Engineer: The target is a type III secretion system chaperone from Paraburkholderia, possibly just one domain of it.

Target sequence: MDINKLIEQIGAVIGLPQLKLDARGLARVRIEGSPDLNLEADKEVNCLHIYSTIIPTPDDLGVELCEKLLSANTFGSKTGGASLALDKLGNEVILCHRIESDDMKAETVQAILERFVAAAEYWVKELTGLGETADATAARRDDSAAAKSMRDNFAMLNNRI

Starting minibinder sequence: MTYEEAMEEIRRRVRRLLREYGDDDDDESEVEWTPLQRHPVYSDDDAGTMWLLKARLRLNGEKRWVYFEITDDGRVKVWLIDPNGRERLIEED

Folding the sequences together gives this model.
């Protein structure tokens, strides 16, 4: 199917019938309790890249983390068929997948999106150490009273001797 | 809000952070910036846009990532990134 039809199918699956790409071929979908789903079309080859941020890249990107990411990618076995990658420009570990729109069918779109979102949620929990929570986005982002207390602690740090 | 307005607001927030938590000789010239991005954002109730920028600056002697999110109506959220990748809200309009 063409990219515009693929975007229409994605919108139908996720309950956003107004979903459209901008002039650059971009859109971001905010999903409650899940990482944002980013869409980027490459119309020259009729494909759609989907990707989600898992974590900001750790300051000390060690061998152990890299081995974990590479091992997870073996045949897509722990990524729902997607790929874990380092986005150097954005300083992030991302989950990403390329959809070949020419061969895509409507019933396959739902399965790909479900597996992708589940894998992104799993990897946010796995890499942040909060694997017991049901809300991966809330676990990654902390805007609670504890976060406000952290901000107060930053203000106090100017006064240490 | 324009690109220039969003960038100027982020620069104001960065200058304030450096003044409050930086060393005496820290300034904007030492800050590493990602490109300022504007994204159409879709959710259950609404569609809108958001400005996104990530900066690496020295706070209390340590290099830290700080993420800036600005809505088109000018509301700003500032996130401090922990070494393990956890995001913590430190400013909200």
């Amino acid at each position: 199917m063409d990219i515009n039809k693929l975007i229409e199918q994605i919108g139908a699956v996720i309950g956003l019938p107004q979903l459209k790409l901008d002039a650059r071929g971009l859109a971001r979908v905010r999903i409650e309790g899940s990482p944002d789903l980013n869409l980027e079309a490459d119309k020259e080859v009729n494909c759609l890249h989907i990707y989600s941020t898992i974590i900001p890249t750790p300051d000390d990107l060690g061998v152990e983390l890299c081995e974990k990411l590479l091992s997870a990618n073996t045949f897509g076995s722990k990524t729902g068929g997607a790929s874990l990658a380092l986005d150097k420009l954005g300083n992030e570990v991302i989950l990403c997948h390329r959809i070949e729109s020419d061969d895509m069918k409507a019933e396959t779109v739902q399965a790909i999106l479900e597996r992708f979102v589940a894998a992104a949620e799993y990897w946010v929990k796995e890499l942040t150490g909060l694997g017991e929570t049901a809300d991966a986005t809330a676990a990654r982002r902390d805007d609670s009273a504890a976060a406000k207390s952290m901000r107060d602690n930053f203000a106090m740090l100017n006064n240490r001797i | 809000m324009t690109y220039e307005e969003a960038m100027e607001e982020i620069r104001r927030r960065v200058r304030r952070l450096l003044r409050e938590y930086g060393d005496d000789d820290d300034d904007e010239s030492e800050v590493e910036w990602t490109p300022l991005q504007r994204h159409p954002v879709y959710s259950d109730d609404d569609a809108g846009t958001m400005w996104l920028l990530k900066a690496r600056l020295r706070l209390n002697g340590e290099k830290r990532w700080v993420y800036f999110e600005i809505t088109d109506d000018g509301r700003v959220k500032v996130w401090l990134i922990d070494p393990n990748g956890r995001e913590r809200l430190i400013e909200e309009d």

Analyst: All structures and changes in binding here are computed predictions, unconfirmed by measurement.

Engineer: What happens with W65L and W79K together?

Analyst: That candidate ranks worse. In the starting binder, Trp65 rests against the target's Asn91, and Trp79 against its Arg141 and Asp143. The candidate has no reliable placement on the target. Losing broad rings may matter, as may putting lysine near arginine, but the two swaps can't be separated.

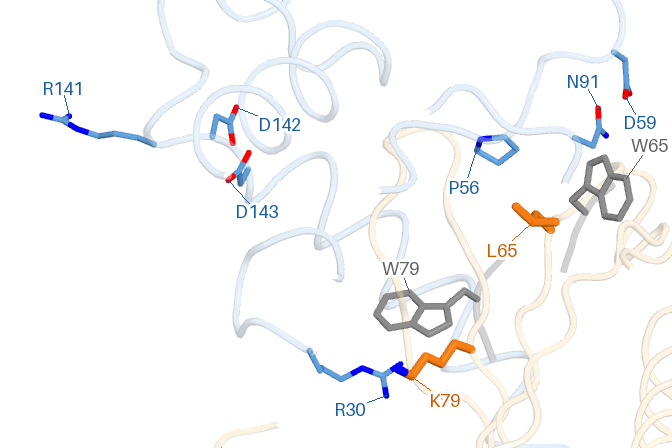
W79K and W65L near target Asn91, Arg141 and Asp143, with old side chains gray, new ones orange and target residues blue. The close-ups each come from a single predicted structure, whose polar contacts are dashed; the description keeps to bonds found in a majority of the models.

Engineer: And H39Q with S43T, in the binder's first strand?

Analyst: The modelled interface deteriorates. Binder His39 lies against target Arg28, while Ser43 only grazes the target's Leu16, Gln18 and Arg30. The swaps remove a ring and add a branch, but with the resulting pose uncertain, the cause is unclear.

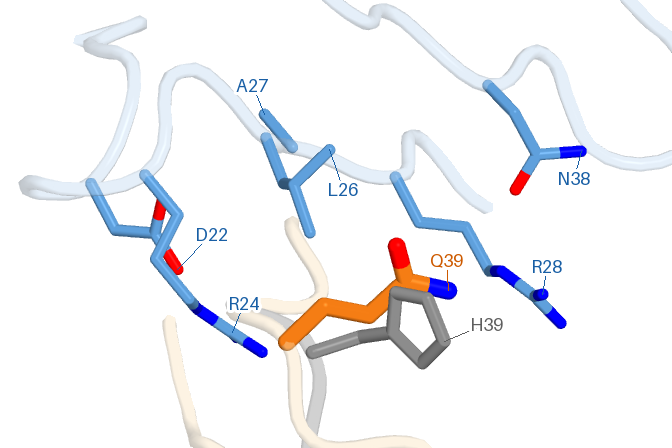
H39Q with target Asp22, Arg24 and Arg28.

Engineer: How about Y42F with L53Q?

Analyst: This pair ranks better and becomes the baseline. Like the tyrosine, binder Phe42 sits against the target's Gln18, Leu19 and Ala27 and forms backbone hydrogen bonds with its Arg28 and Arg30. A hydrogen bond to target Lys20's backbone gives way to packing, suggesting the hydroxyl is dispensable. Binder position 53 makes no lasting contact either way. The pose shifts, costing the binder's Glu69 and Trp79 their contacts with target Arg141, and neither swap can take sole credit.

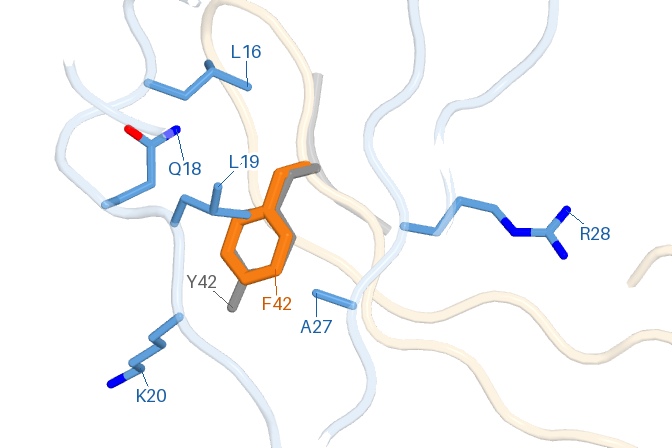
Y42F among target Gln18, Leu19, Lys20 and Ala27.

Engineer: What does G85M do on that baseline?

Analyst: It is predicted to be harmful. Binder Gly85, in the fifth strand, skims the target's Ile55, Pro56 and Pro58, and methionine leaves the binder without a dependable pose. Perhaps there is no room for a side chain, or the backbone needs glycine's flexibility.

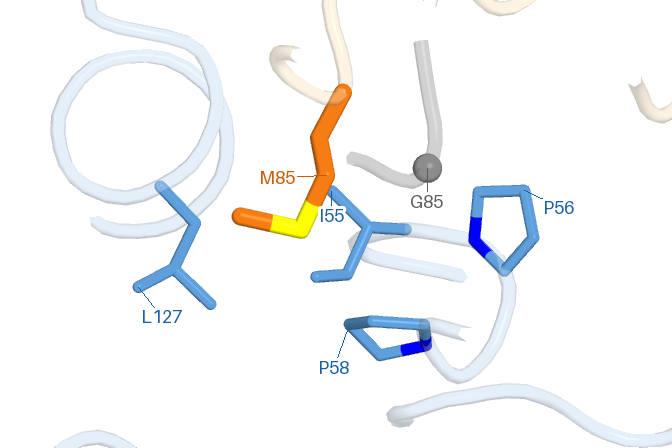
G85M beside target Ile55, Pro56 and Pro58.

Engineer: And D44A, in a loop?

Analyst: It ranks about the same, so the baseline stays. Binder Asp44 only brushes the target's Leu16 and Gln18, and alanine still brushes Leu16. Some contacts change elsewhere as the pose shifts, but the acid seems to contribute little.

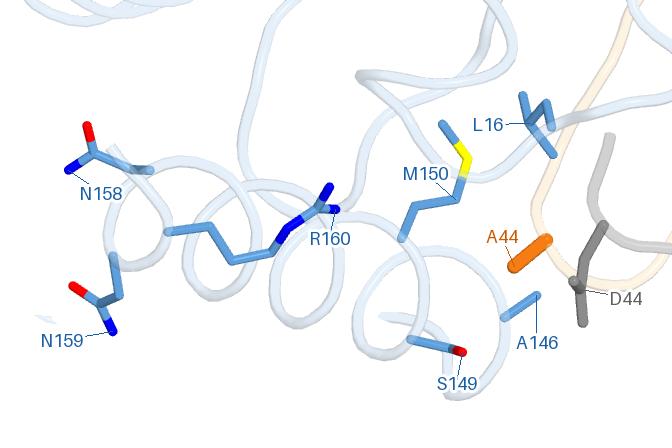
D44A near target Leu16.

Engineer: What about R38Q plus I81W?

Analyst: The candidate ranks worse. Binder Gln38 keeps the backbone hydrogen bond to target Arg24 while removing a nearby like charge, and Trp81 extends the isoleucine's packing from target Pro56 to Ile55. However, binder Lys54 loses its hydrogen bond to target Gly90, and binder Met50 and Tyr67 lose packing. The bulkier ring may be unsettling its neighbours.

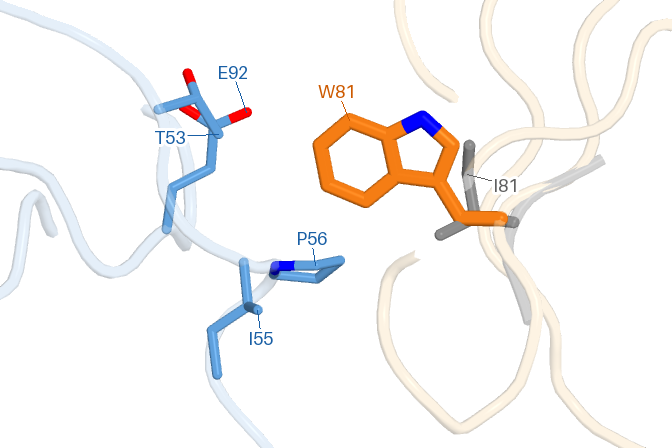
I81W by target Ile55 and Pro56, with the old binder overlaid on the new pose.

Engineer: How do L52R and P83A fare?

Analyst: Together they are predicted to be harmful. Binder Leu52, in the second strand, just reaches target Arg28, so arginine there brings two positive charges close, a plausible penalty. Binder Ala83 keeps the proline's backbone hydrogen bond to target Asp59, though it could also loosen that loop.

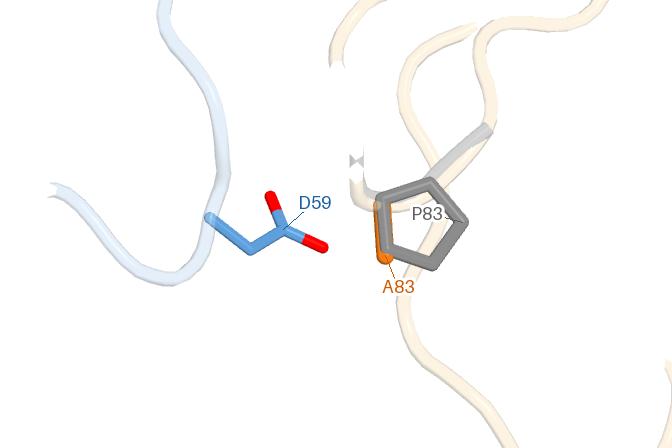
P83A next to target Asp59.

Engineer: What about F42T alone?

Analyst: The modelled interface deteriorates sharply. Threonine replaces the binder ring nestled against the target's Gln18, Leu19, Lys20 and Ala27, and no convincing pose remains. It is probably too small and polar for that patch, which points to the ring as an anchor.

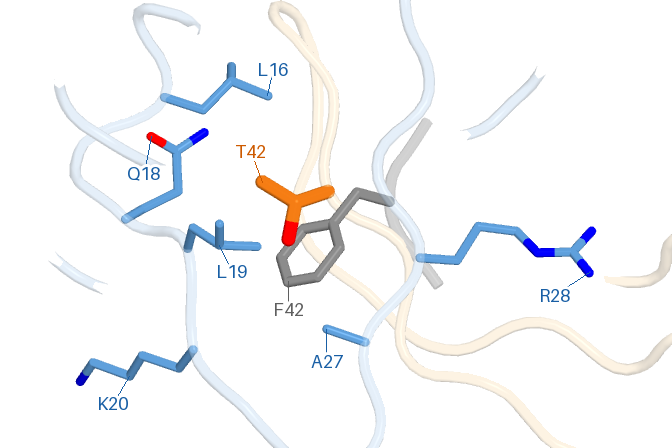
F42T with target Gln18, Leu19, Lys20 and Ala27.

Engineer: And Y67I, in the third strand?

Analyst: It ranks worse. In the baseline, binder Tyr67 leans on target Pro56 and hydrogen-bonds to the backbone and side chain of target Asn91. Isoleucine, shorter and without a hydroxyl, does none of that and merely grazes target Arg141. Contacts regained elsewhere in the shifted pose apparently don't compensate.

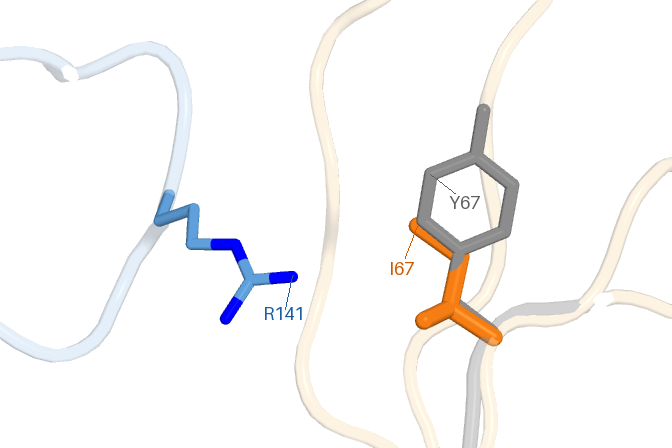
Y67I near target Arg141, with the old binder overlaid on the new pose.

Engineer: What comes of T34S with E69I?

Analyst: That candidate ranks far worse and has no trustworthy pose. Binder Thr34 hardly meets the target's Leu89 and Gly90, whereas Glu69 forms a salt bridge with target Arg30. Losing that charge pair is the likelier cause, though the swaps come together.

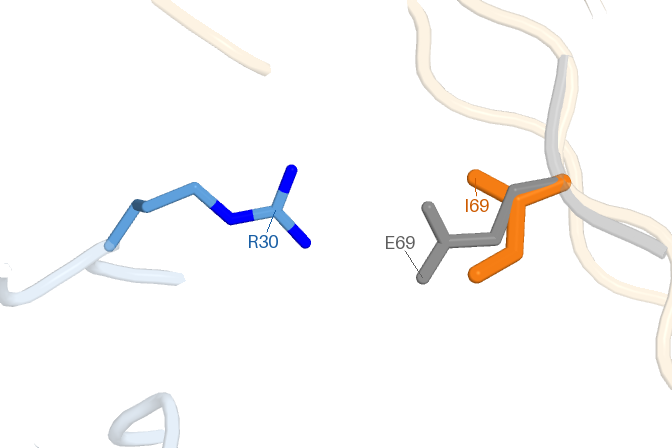
E69I by target Arg30, with the variant overlaid on the earlier design's pose.

Engineer: And H39E with R86K?

Analyst: The pair is predicted to be harmful. Binder Glu39 gains a salt bridge with target Arg28, but Lys86 loses the arginine's packing and hydrogen bond at target Thr128. The pose shifts, and binder Lys54 no longer bonds to target Gly90. Those losses may outweigh the new bridge.

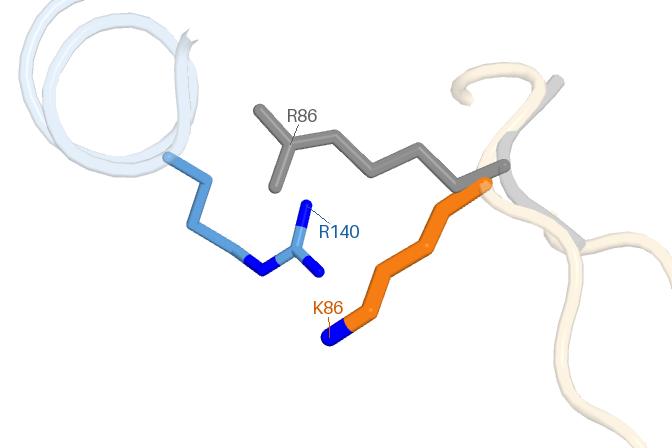
R86K near target Arg140, with the old binder overlaid on the new pose.

Engineer: How does F42L with E87A compare?

Analyst: It ranks far worse, and the binder's placement becomes uncertain. Leucine is hydrophobic but lacks the flat ring that lies against the target's Gln18 to Lys20, while alanine trims away the binder side chain touching target Pro56. Either could matter, though the result fits an aromatic preference at position 42.

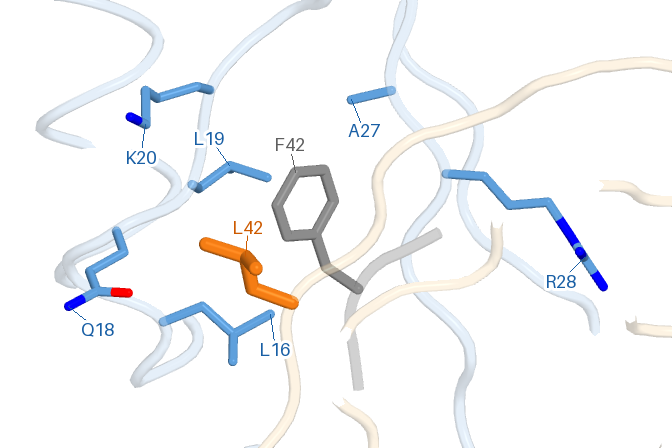
F42L among target Gln18, Leu19, Lys20 and Ala27.

Engineer: What about P35V and S43F?

Analyst: The modelled interface deteriorates greatly. Binder Pro35 lightly touches target Leu89, and Ser43 now sits against target Arg30. No credible pose emerges after the swaps. Phenylalanine may crowd the paired strands, or the loop may need proline's rigidity.

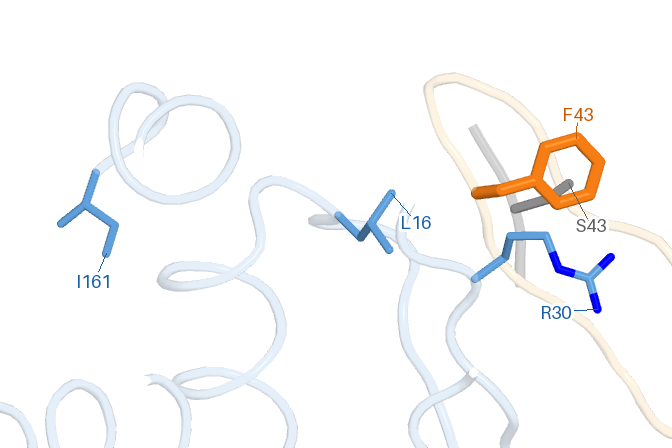
S43F near target Leu16 and Arg30.

Engineer: And M50Y, in the second strand?

Analyst: This swap ranks worse. Binder Met50 lies along target Arg28, whereas tyrosine gives up that contact and only skims target Arg30. As the pose shifts, binder Tyr67 also loses a hydrogen bond to target Asn91. The flexible methionine seems to fit here better than a rigid ring.

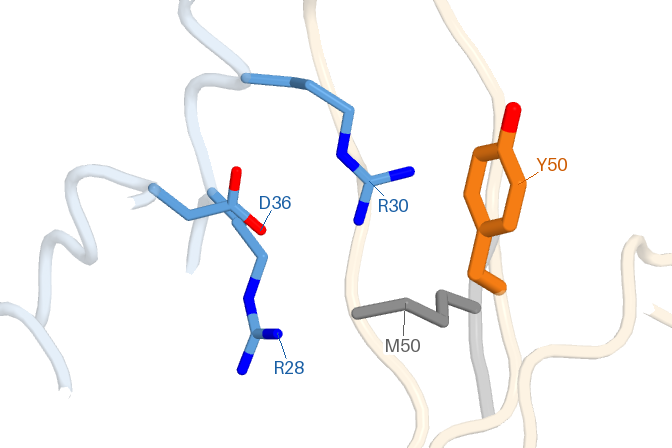
M50Y beside target Arg28 and Arg30.

Engineer: What do D45E and E69Q do?

Analyst: They are predicted to be very harmful, leaving no well-defined pose. Binder Asp45 has no persistent target contact. Glutamine keeps binder Glu69's shape but cannot form its salt bridge with target Arg30, which suggests the charge matters, although D45E could contribute.

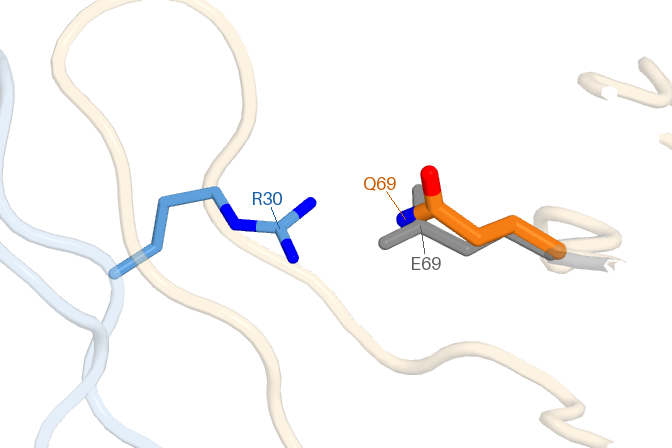
E69Q by target Arg30, with the variant overlaid on the earlier design's pose.

Engineer: How about R38Y with E69L?

Analyst: The candidate ranks worse. It adopts a different pose, in which binder Tyr38 retains the backbone hydrogen bond to target Arg24 and Leu69 scarcely reaches target Arg30. Every candidate lacking that salt bridge through a swap at 69 has ranked lower, though each carries a second swap.

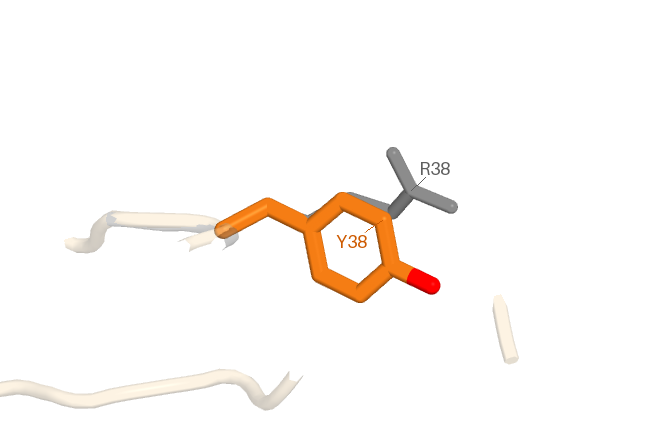
R38Y, with the old binder overlaid on the new pose and no target residue close enough to draw.

Engineer: And L52F?

Analyst: It ranks far better and becomes the baseline. Where binder Leu52 only grazed target Arg28, phenylalanine packs against it. A neutral aromatic face can attract arginine's positive charge, which would fit the opposite result with L52R. The pose shifts, so the binder's Tyr21, Thr34 and Val41 gain packing on the target's Phe154, Gly90 and Arg30, respectively. Binder Met50 leaves target Arg28, and binder Tyr67 loses contacts with the target's Pro56 and Asn91.

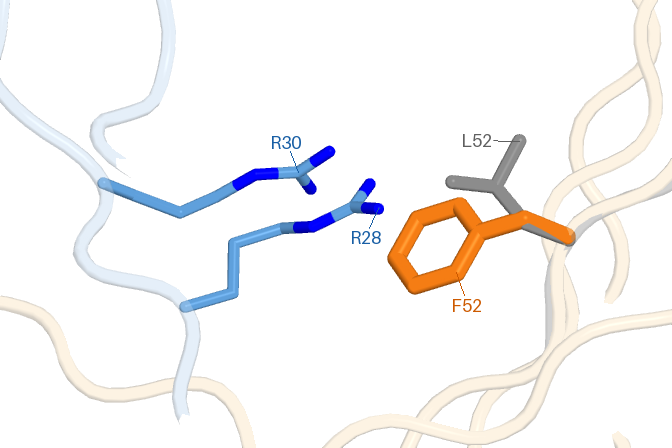
L52F with target Arg28 and Arg30, with the old binder overlaid on the new pose.

Engineer: Which design is best overall?

Analyst: The one carrying Y42F, L53Q and L52F. It ranks far better than the start, and its interface is confidently predicted.

Final sequence: MTYEEAMEEIRRRVRRLLREYGDDDDDESEVEWTPLQRHPVFSDDDAGTMWFQKARLRLNGEKRWVYFEITDDGRVKVWLIDPNGRERLIEED

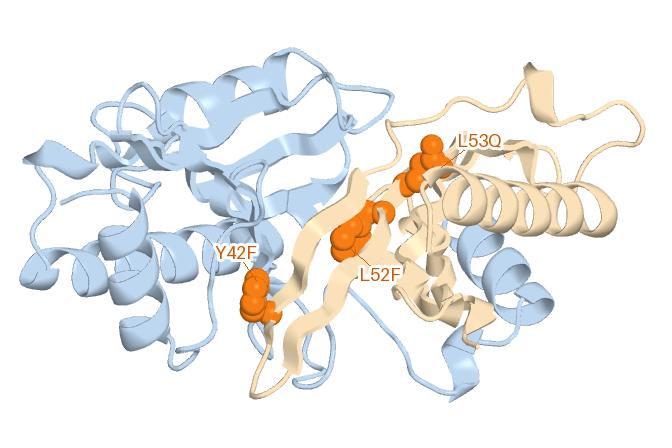
The whole final complex, with the target pale blue, the binder pale orange and side chains that differ from the start as orange spheres.

Engineer: So what does this target want from a binder?

Analyst: The predictions favor a strand that pairs, through binder positions 40 and 42, with the backbone of the target's Arg28 and Arg30. Around it, they favor an aromatic ring at 42 against target Leu19 and its neighbours, phenylalanine at 52 against target Arg28 and, less certainly, an acid at 69 bridging the target's Arg30 and Arg141.

The modelled interface also pairs the backbone of binder Glu87 and Leu89 with the target's Arg140 and Asp142. The binder's Lys54 and Arg56 offer positive charges to target Glu92 and Asp59, while its Tyr21, Leu59 and Leu80 give hydrophobic cover to target Phe154.

The predictions favor keeping the binder's Met50, Tyr67 and Gly85, and avoiding a small polar residue at 42. Paired swaps give weaker warnings against positive charge at 52, bulk at 43 or 81, a neutral residue at 69, and removing the tryptophans at 65 and 79.